# Swaps in a nanobody against a YcgL domain protein

The surface this nanobody covers combines a helix and the loop leading into it with a neighbouring patch rich in leucines. It belongs to the YcgL domain-containing protein KDI36_19615 from Gammaproteobacteria, and the sequence shown may be one domain of that protein.

Target sequence: MSRILCDVYKSSIKADLYIYVNRAEGLDRVPEALLKQFGSPALALTFELHAERRMAREDPAVVMQNLAAHGYHLQLPPADTWHG

Starting nanobody: EVQLVESGGGVVQPGGSLRLSCAASGSIFSAAVMAWYRQAPGKQRELVALITPGGQTLSADSVKGRFTISRVNAKDTVYLQMNSLRPEDTALYYCYMNGKSSSGSYEYWGQGTLVTVSS

Backbone model:
């Protein structure tokens, strides 16, 4: 059973933008151009990620795949239909 | 060595559309963040849009809703669809590749393609 200690950072410059990383690697695998979109990223959450983890807005299997493949998973803001 | 070759720039009227293309060489395209930057005369280069290997995108507020970045990994190509163009979108547009490997960061820039929006 694969388990990852996952850190979630919040962008200081783009609302509702988060990036998930494996704590063991931190932000080290995030390309600089993407990291610039986070300004001074702030640690917002740490949790244990595994395939059966219930997550409100993300599929844990997809997050685990992205962490394994690229070292990060990007969570984009939900669409805001009341603004058009 | 990776090379980025942009195309699709030109002169267009306000309200018009253009599609920029950037063809890349090498197997590292599919693992890289791809982006478009632009630089107007006398201005600093700015990010226009960025796309992750997995297809997630970010755009500058000034182009949100008008420009769409996309990629086709099988063709090693990234695109910028530009709609509702305005004179302030006039700039040299650069394709950009950025990634990380076990050996460190890498980045590549294209030579740029000129977009002019004028009546």
């Amino acid at each position: 059973m694969s388990r990852i200690l996952c850190d979630v950072y919040k962008s200081s410059i783009k609302a509702d933008l988060y990036i998930y990383v494996n704590r063991a690697e931190g932000l080290d695998r995030v390309p600089e151009a993407l990291l610039k979109q986070f300004g001074s990223p702030a640690l917002a959450l740490t949790f244990e990620l595994h395939a059966e983890r219930r997550m409100a807005r993300e599929d844990p299997a997809v997050v685990m795949q992205n962490l394994a493949a690229h070292g990060y998973h990007l969570q984009l803001p939900p669409a805001d239909t009341w603004h058009g | 060595e990776v090379q980025l070759v942009e195309s699709g720039g030109g002169v267009v009227q306000p309200g018009g559309s253009l599609r920029l293309s950037c063809a890349a060489s090498g197997s590292i395209f599919s693992a890289a963040v791809m982006a478009w930057y632009r630089q107007a005369p006398g201005k600093q280069r700015e990010l226009v849009a960025l796309i992750t290997p997995g297809g997630q995108t970010l755009s500058a507020d000034s182009v949100k809703g008008r420009f769409t970045i996309s990629r086709v990994n099988a063709k090693d190509t990234v695109y910028l669809q530009m709609n509702s163009l305005r004179p302030e979108d006039t700039a040299l547009y650069y394709c950009y590749m950025n990634g990380k490997s076990s050996s460190g960061s890498y980045e590549y820039w294209g030579q740029g393609t000129l977009v002019t929006v004028s009546s």

Numbering runs sequentially along each chain, without an antibody scheme. At the start, the binder's CDR3 meets target residues D28 to A33 through Y96, N98 and K100, while CDR2 lies against target L17, A33, L34, Q37, H70, L74 and L76. Binder V33 in CDR1 rests on target P31, and binder L47 in the framework on target Q37. All structures and outcomes here are computed, and none comes from an experiment.

## K100G

For the K100G mutant, the interface is predicted to bind far worse. In CDR3, K100 lies along target R29, V30 and P31, hydrogen bonds to the backbone of D28 and forms a salt bridge with E32. Glycine only grazes target R29. Losing both the long aliphatic stem and the charged tip probably explains the drop.

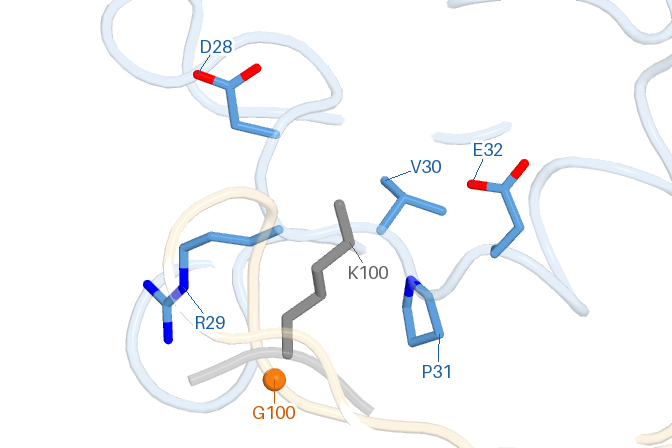
The K100G swap beside target D28 to E32, with the old side chain gray, the new one orange and target residues blue. Throughout, dashed lines are the polar contacts of just the one model drawn; the text follows the consensus of the predictions, so the two can differ.

## T52H

With T52H, the modelled association with the target seems to deteriorate sharply. T52 in CDR2 sits just within reach of target L34, Y72 and L74, and the histidine mutant cannot be placed reliably on the target. An imidazole ring may be too large for the space, though there are no new contacts to confirm this.

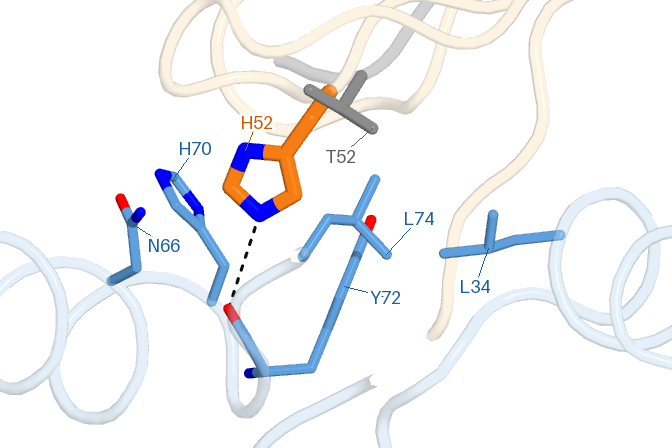
The T52H swap with target L34, N66, H70, Y72 and L74.

## S102R

If S102R goes ahead, the running best is expected to be roughly matched. S102 in CDR3 has no lasting contact with the target. Arginine reaches a salt bridge with target E25 but also comes close to the positive R29, so attraction and repulsion may cancel. Serine stays.

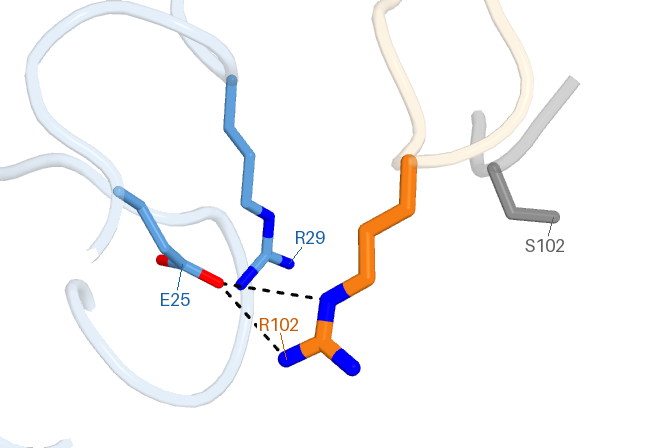
The S102R swap with target E25 and R29.

## L58R

For the L58R mutant, computed binding is far worse. L58 in CDR2 rests against target L17 and Q37, and arginine leaves the binder without a dependable binding position. A likely reason is the cost of bringing a charge up to a largely hydrophobic patch.

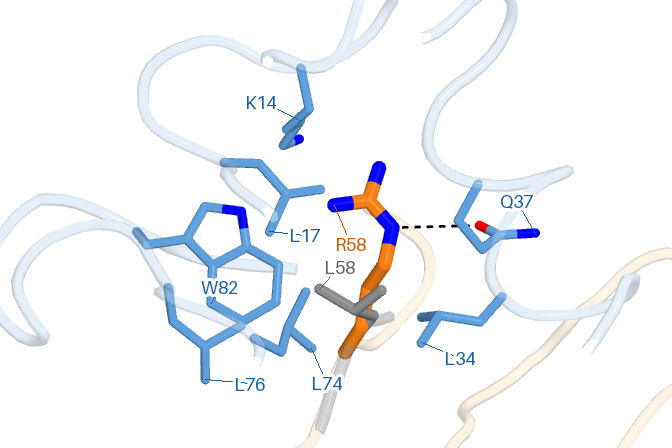
The L58R swap with target K14, L17, L34, Q37, L74, L76 and W82.

## T57S

With T57S, the predicted association seems to improve. Threonine and serine at this CDR2 position both merely brush target L76, but the neighbouring binder L58 now packs against that leucine. Removing the methyl branch while keeping the hydroxyl may let this stretch settle closer. The swap is carried forward in the running best.

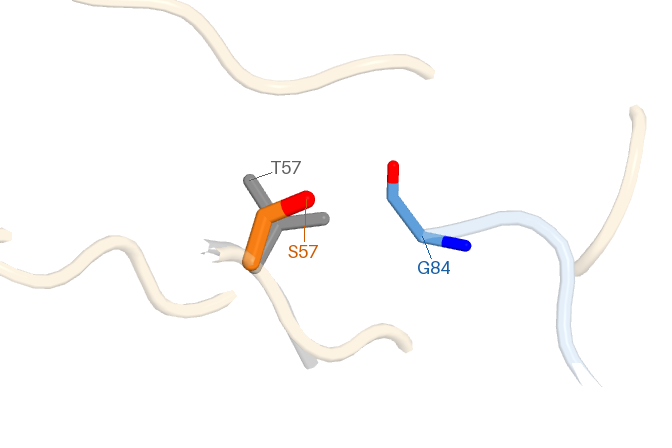
The T57S swap with target G84.

## L58W

If L58W goes ahead, the running best is predicted to remain the better binder. Binder L58 here contacts target L17, Q37, L76 and W82. Tryptophan keeps target Q37 and L76, adds a hydrogen bond to Q37, and exchanges L17 and W82 for L34 and L74. These contacts do not readily explain the loss, and leucine stays.

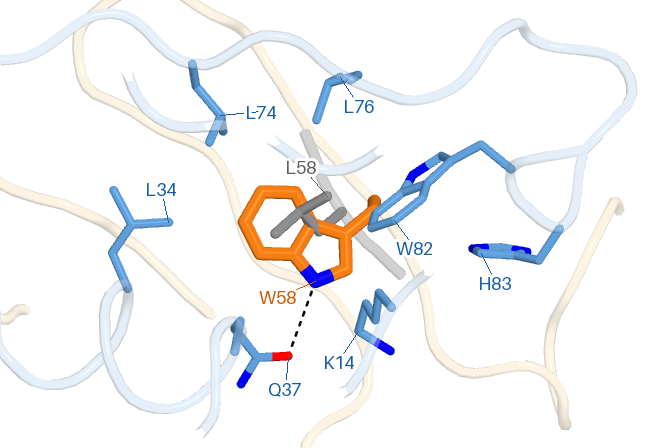
The L58W swap with target K14, L34, Q37, L74, L76, W82 and H83.

## Q56Y

For the Q56Y mutant, the modelled interface binds far worse. Q56 in CDR2 lies against target L74 and L76 and hydrogen bonds to the L74 backbone. Tyrosine keeps that packing and adds target L17, but loses the hydrogen bond, which the extra packing apparently cannot replace.

Other shifts may contribute. Although binder T52 gains contact with target L34, binder L58 leaves target L76, and binder K64 approaches the like charge of target K14.

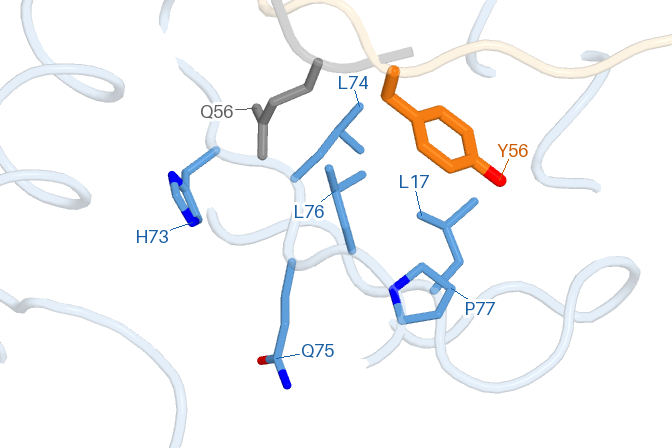
The Q56Y swap with target L17 and H73 to P77.

## S59E

With S59E, the computed association seems to hold. S59 in CDR2 only skims target K14 and W82, and glutamate makes no consistent contact, even with the lysine. Little appears to be lost or gained, and the swap is not kept.

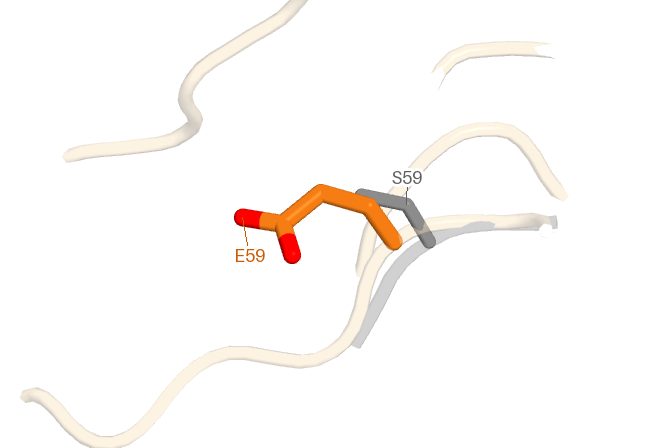
The S59E swap, with no target residue near enough to draw.

## N98L

If N98L goes ahead, the running best is expected to be the better binder by far. N98 in CDR3 sits against target P31 and A33 and hydrogen bonds to the backbone of E32 and A33, where the helix begins. The leucine mutant has no reliable placement. Leucine is similar in size but its side chain cannot hydrogen bond, which suggests that the amide is what matters.

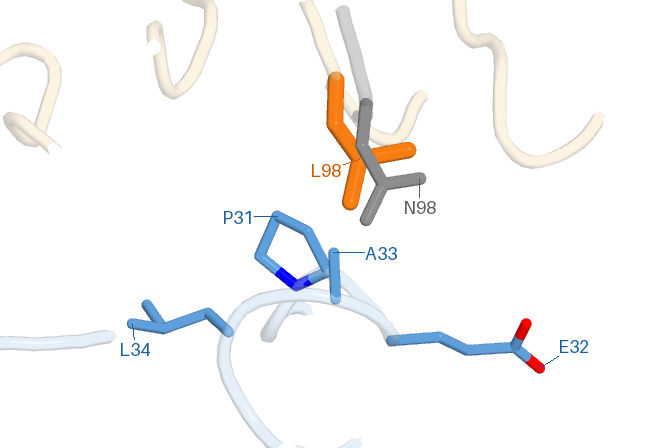
The N98L swap with target P31, E32, A33 and L34.

## G54P

For the G54P mutant, the interface is predicted to bind better. G54 in CDR2 makes no regular contact, and proline reaches target N66 and H70 only lightly. Because proline restricts the backbone where glycine leaves it free, the gain may come from holding the loop in a suitable shape. G54P joins T57S in the running best.

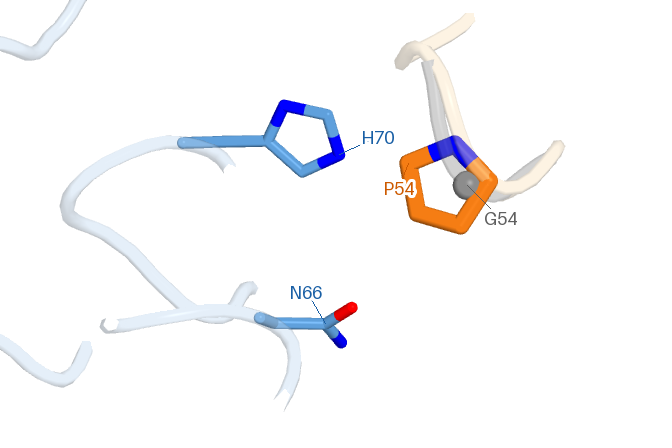
The G54P swap with target N66 and H70.

## P54F

With P54F, the modelled association seems to deteriorate. Phenylalanine packs against target N66, H70 and Y72, whereas proline only grazes N66 and H70. A poorer result despite fuller contact fits the idea that this position contributes mainly through loop shape. Proline stays.

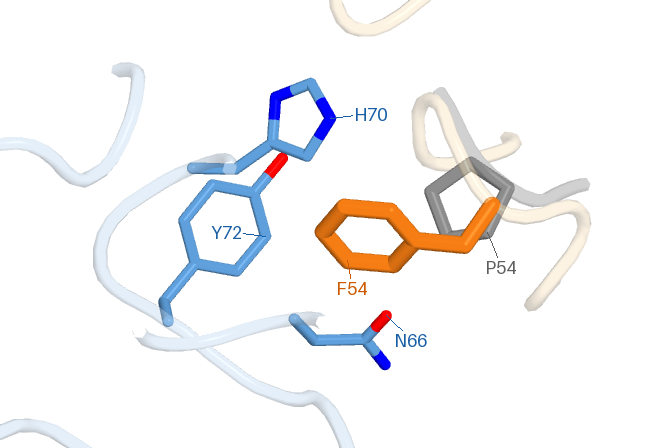
The P54F swap with target N66, H70 and Y72.

## K100W

If K100W goes ahead, the running best is predicted to be much the better binder. Binder K100 now hydrogen bonds to the backbone of target D28 and V30, runs along R29 to P31 and pairs with E32. Tryptophan retains only the packing against target R29. Like the glycine mutant, this suggests that the loop favors a slender side chain with an amine that can reach its backbone carbonyls.

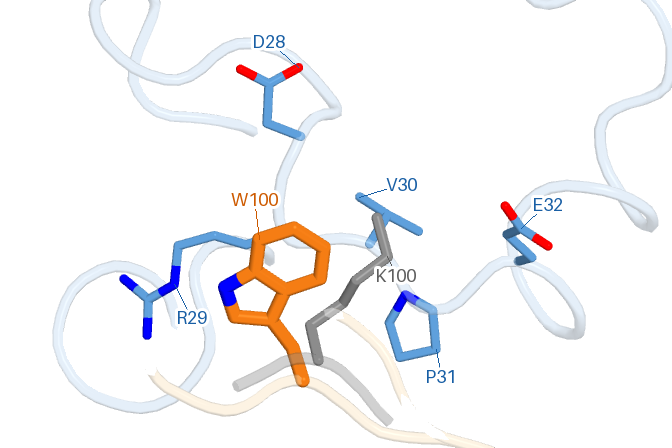
The K100W swap with target D28 to E32.

## S59R

For the S59R mutant, computed binding is about the same. Serine and arginine both make only glancing contact with target K14. The added positive charge probably stays in solvent, where it costs little, and the running best is unchanged.

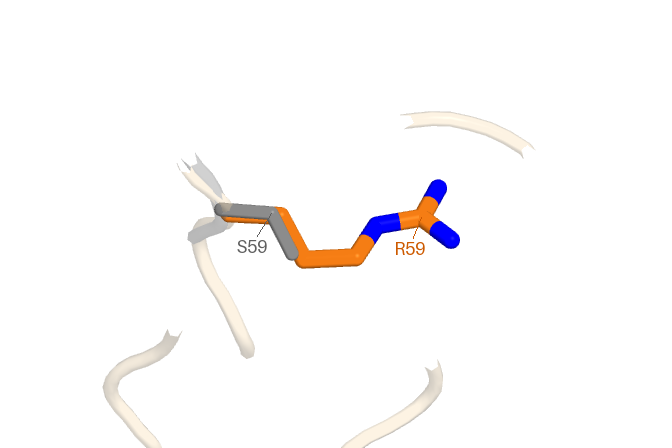
The S59R swap, with no target residue within drawing range.

## S59D

With S59D, the predicted association seems to hold. Aspartate, like serine, just brushes target K14 and forms no salt bridge. Similar results for both charges suggest that this side chain matters little at this stage, and serine is retained.

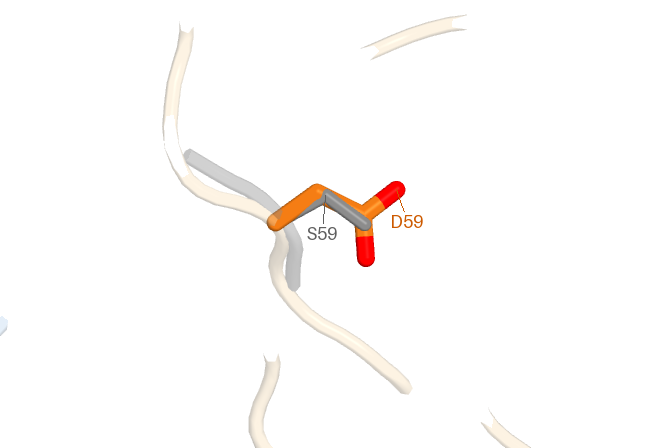
The S59D swap, with no target residue close enough to show.

## N98T

If N98T goes ahead, the running best is expected to remain the better binder. Threonine loses asparagine's hydrogen bonds to the backbone of target E32 and A33, and only skims P31 and A33. New packing of binder L50 on target Q37 and binder T52 on target L74 does not compensate. Polarity alone seems insufficient, as threonine is probably too short to reach the start of the helix.

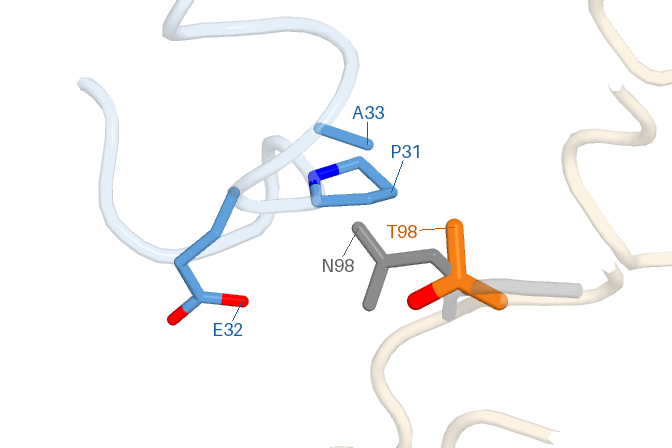
The N98T swap with target P31, E32 and A33.

## L58W

For the L58W mutant, now made with G54P present, the interface is predicted to bind better. Leucine contacts target L17, Q37 and L76, while tryptophan keeps Q37 and lies against the target's C-terminal W82, H83 and G84. Its neighbours engage the same tail: binder L50 meets target W82, binder S59 forms a backbone-to-backbone hydrogen bond with target G84, and binder D61 hydrogen bonds to target H83. In exchange, binder L50 loses its packing on target L34, as does binder Y96 on target A33.

The broad indole ring may give the tail a surface to settle on. This same swap is unfavorable without G54P, the only difference between the backgrounds, so its effect appears to depend on the proline, although the contacts do not show how. L58W is carried forward.

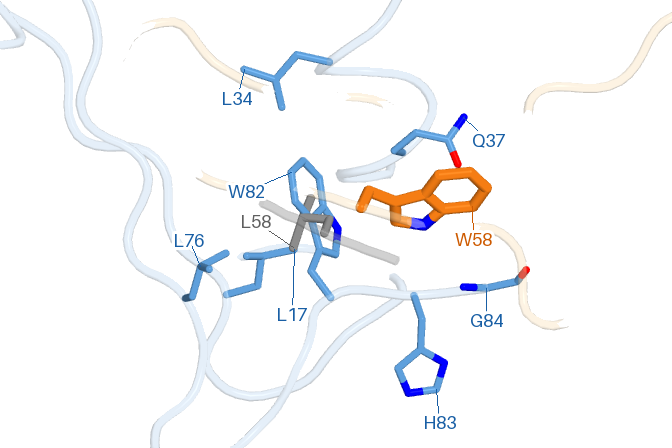
The L58W swap with target L17, L34, Q37, L76, W82, H83 and G84.

## L50D

With L50D, the computed association seems to deteriorate severely. L50 in CDR2 nestles against target A33 and W82, and the aspartate mutant yields no trustworthy arrangement on the target. Burying a carboxylate against these nonpolar side chains would probably strip it of water without offering a partner charge.

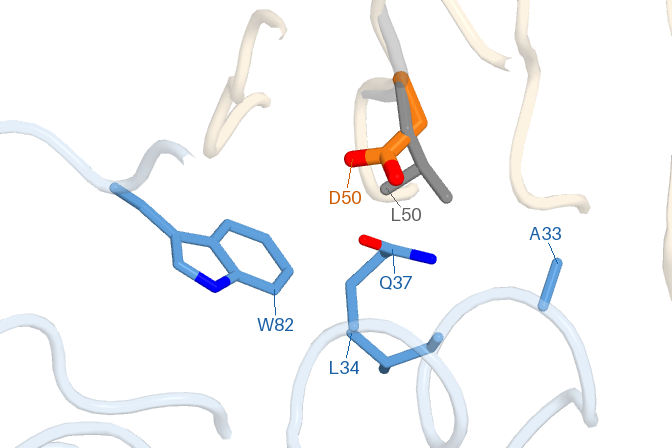
The L50D mutant laid onto the earlier design's pose, with target A33, L34, Q37 and W82.

## Y96W

If Y96W goes ahead, the running best is predicted to be by far the better binder. Y96 in CDR3 now has only slight contact with target A33, yet the tryptophan mutant cannot be placed with any certainty. So light a contact does not explain the loss. The larger ring may crowd the helix or disturb the binder's own CDR3.

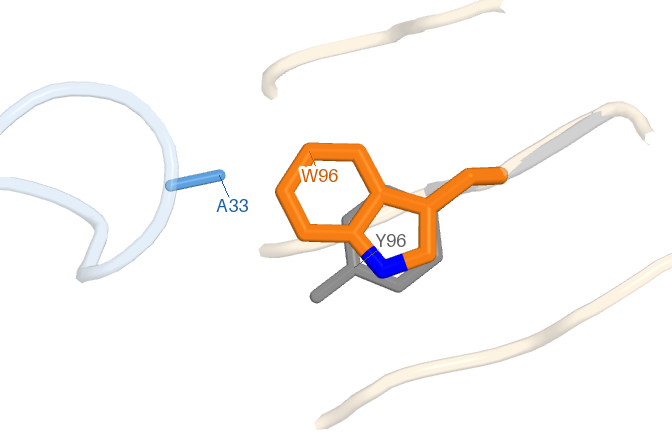
The Y96W mutant laid onto the earlier design's pose, with target A33.

## S101T

For the S101T mutant, the modelled interface binds about as well as before. S101 in CDR3 has no persistent contact, and threonine just reaches target D28. Next door, binder K100 gains packing on target D28 and E32 but loses its hydrogen bonds to the D28 and V30 backbone. These changes may offset each other, and the swap is not kept.

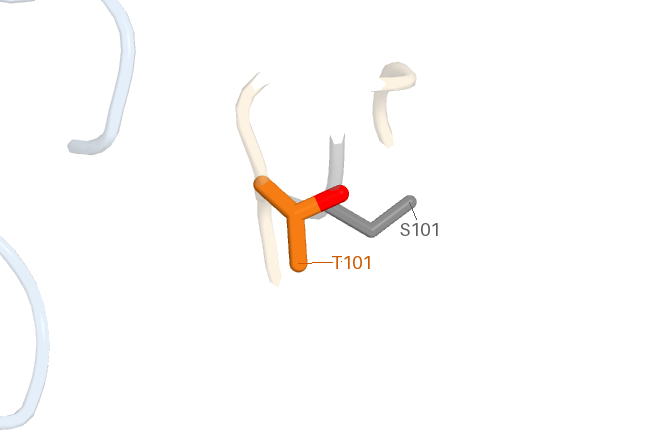
The S101T swap, with no target residue near enough to appear.

## G54P, T57S and L58W together

The best design overall carries G54P, T57S and L58W, all in CDR2. It is predicted to bind far better than the starting nanobody, and its interface is modelled with confidence.

Final nanobody: EVQLVESGGGVVQPGGSLRLSCAASGSIFSAAVMAWYRQAPGKQRELVALITPPGQSWSADSVKGRFTISRVNAKDTVYLQMNSLRPEDTALYYCYMNGKSSSGSYEYWGQGTLVTVSS

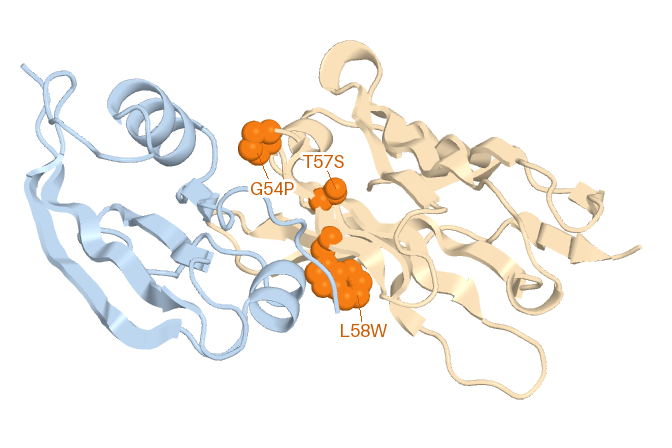
The whole final complex, with the target pale blue, the binder pale orange and the side chains that differ from the start as orange spheres.

## What this target wants from a binder

The predictions favor polar side chains that reach the target's backbone: binder Q56 at target L74, binder N98 at target E32 and A33, and binder K100 at target D28 and V30. Every replacement tried at these positions weakens predicted binding, including aromatics at 56 and 100 and the shorter threonine at 98.

Around them, the predictions favor hydrophobic packing. Binder V33 covers target P31, binder L47 meets target Q37, binder P53 rests on target H70, and binder L50 lies against target A33 and W82. CDR2 does best with proline at 54 and serine at 57, probably for their effect on its shape. With that proline present, tryptophan at 58 engages the target's tail, supported by hydrogen bonds from binder S59, D61 and K64. A swap that fails in one background can therefore merit another try after a nearby change.

The changes to avoid, by these predictions, are charges in the hydrophobic contacts, as in L50D and L58R, and added bulk at lightly touching positions, as in T52H, P54F and Y96W. Binder positions 59, 101 and 102 tolerate the swaps tried but show no predicted gain from them.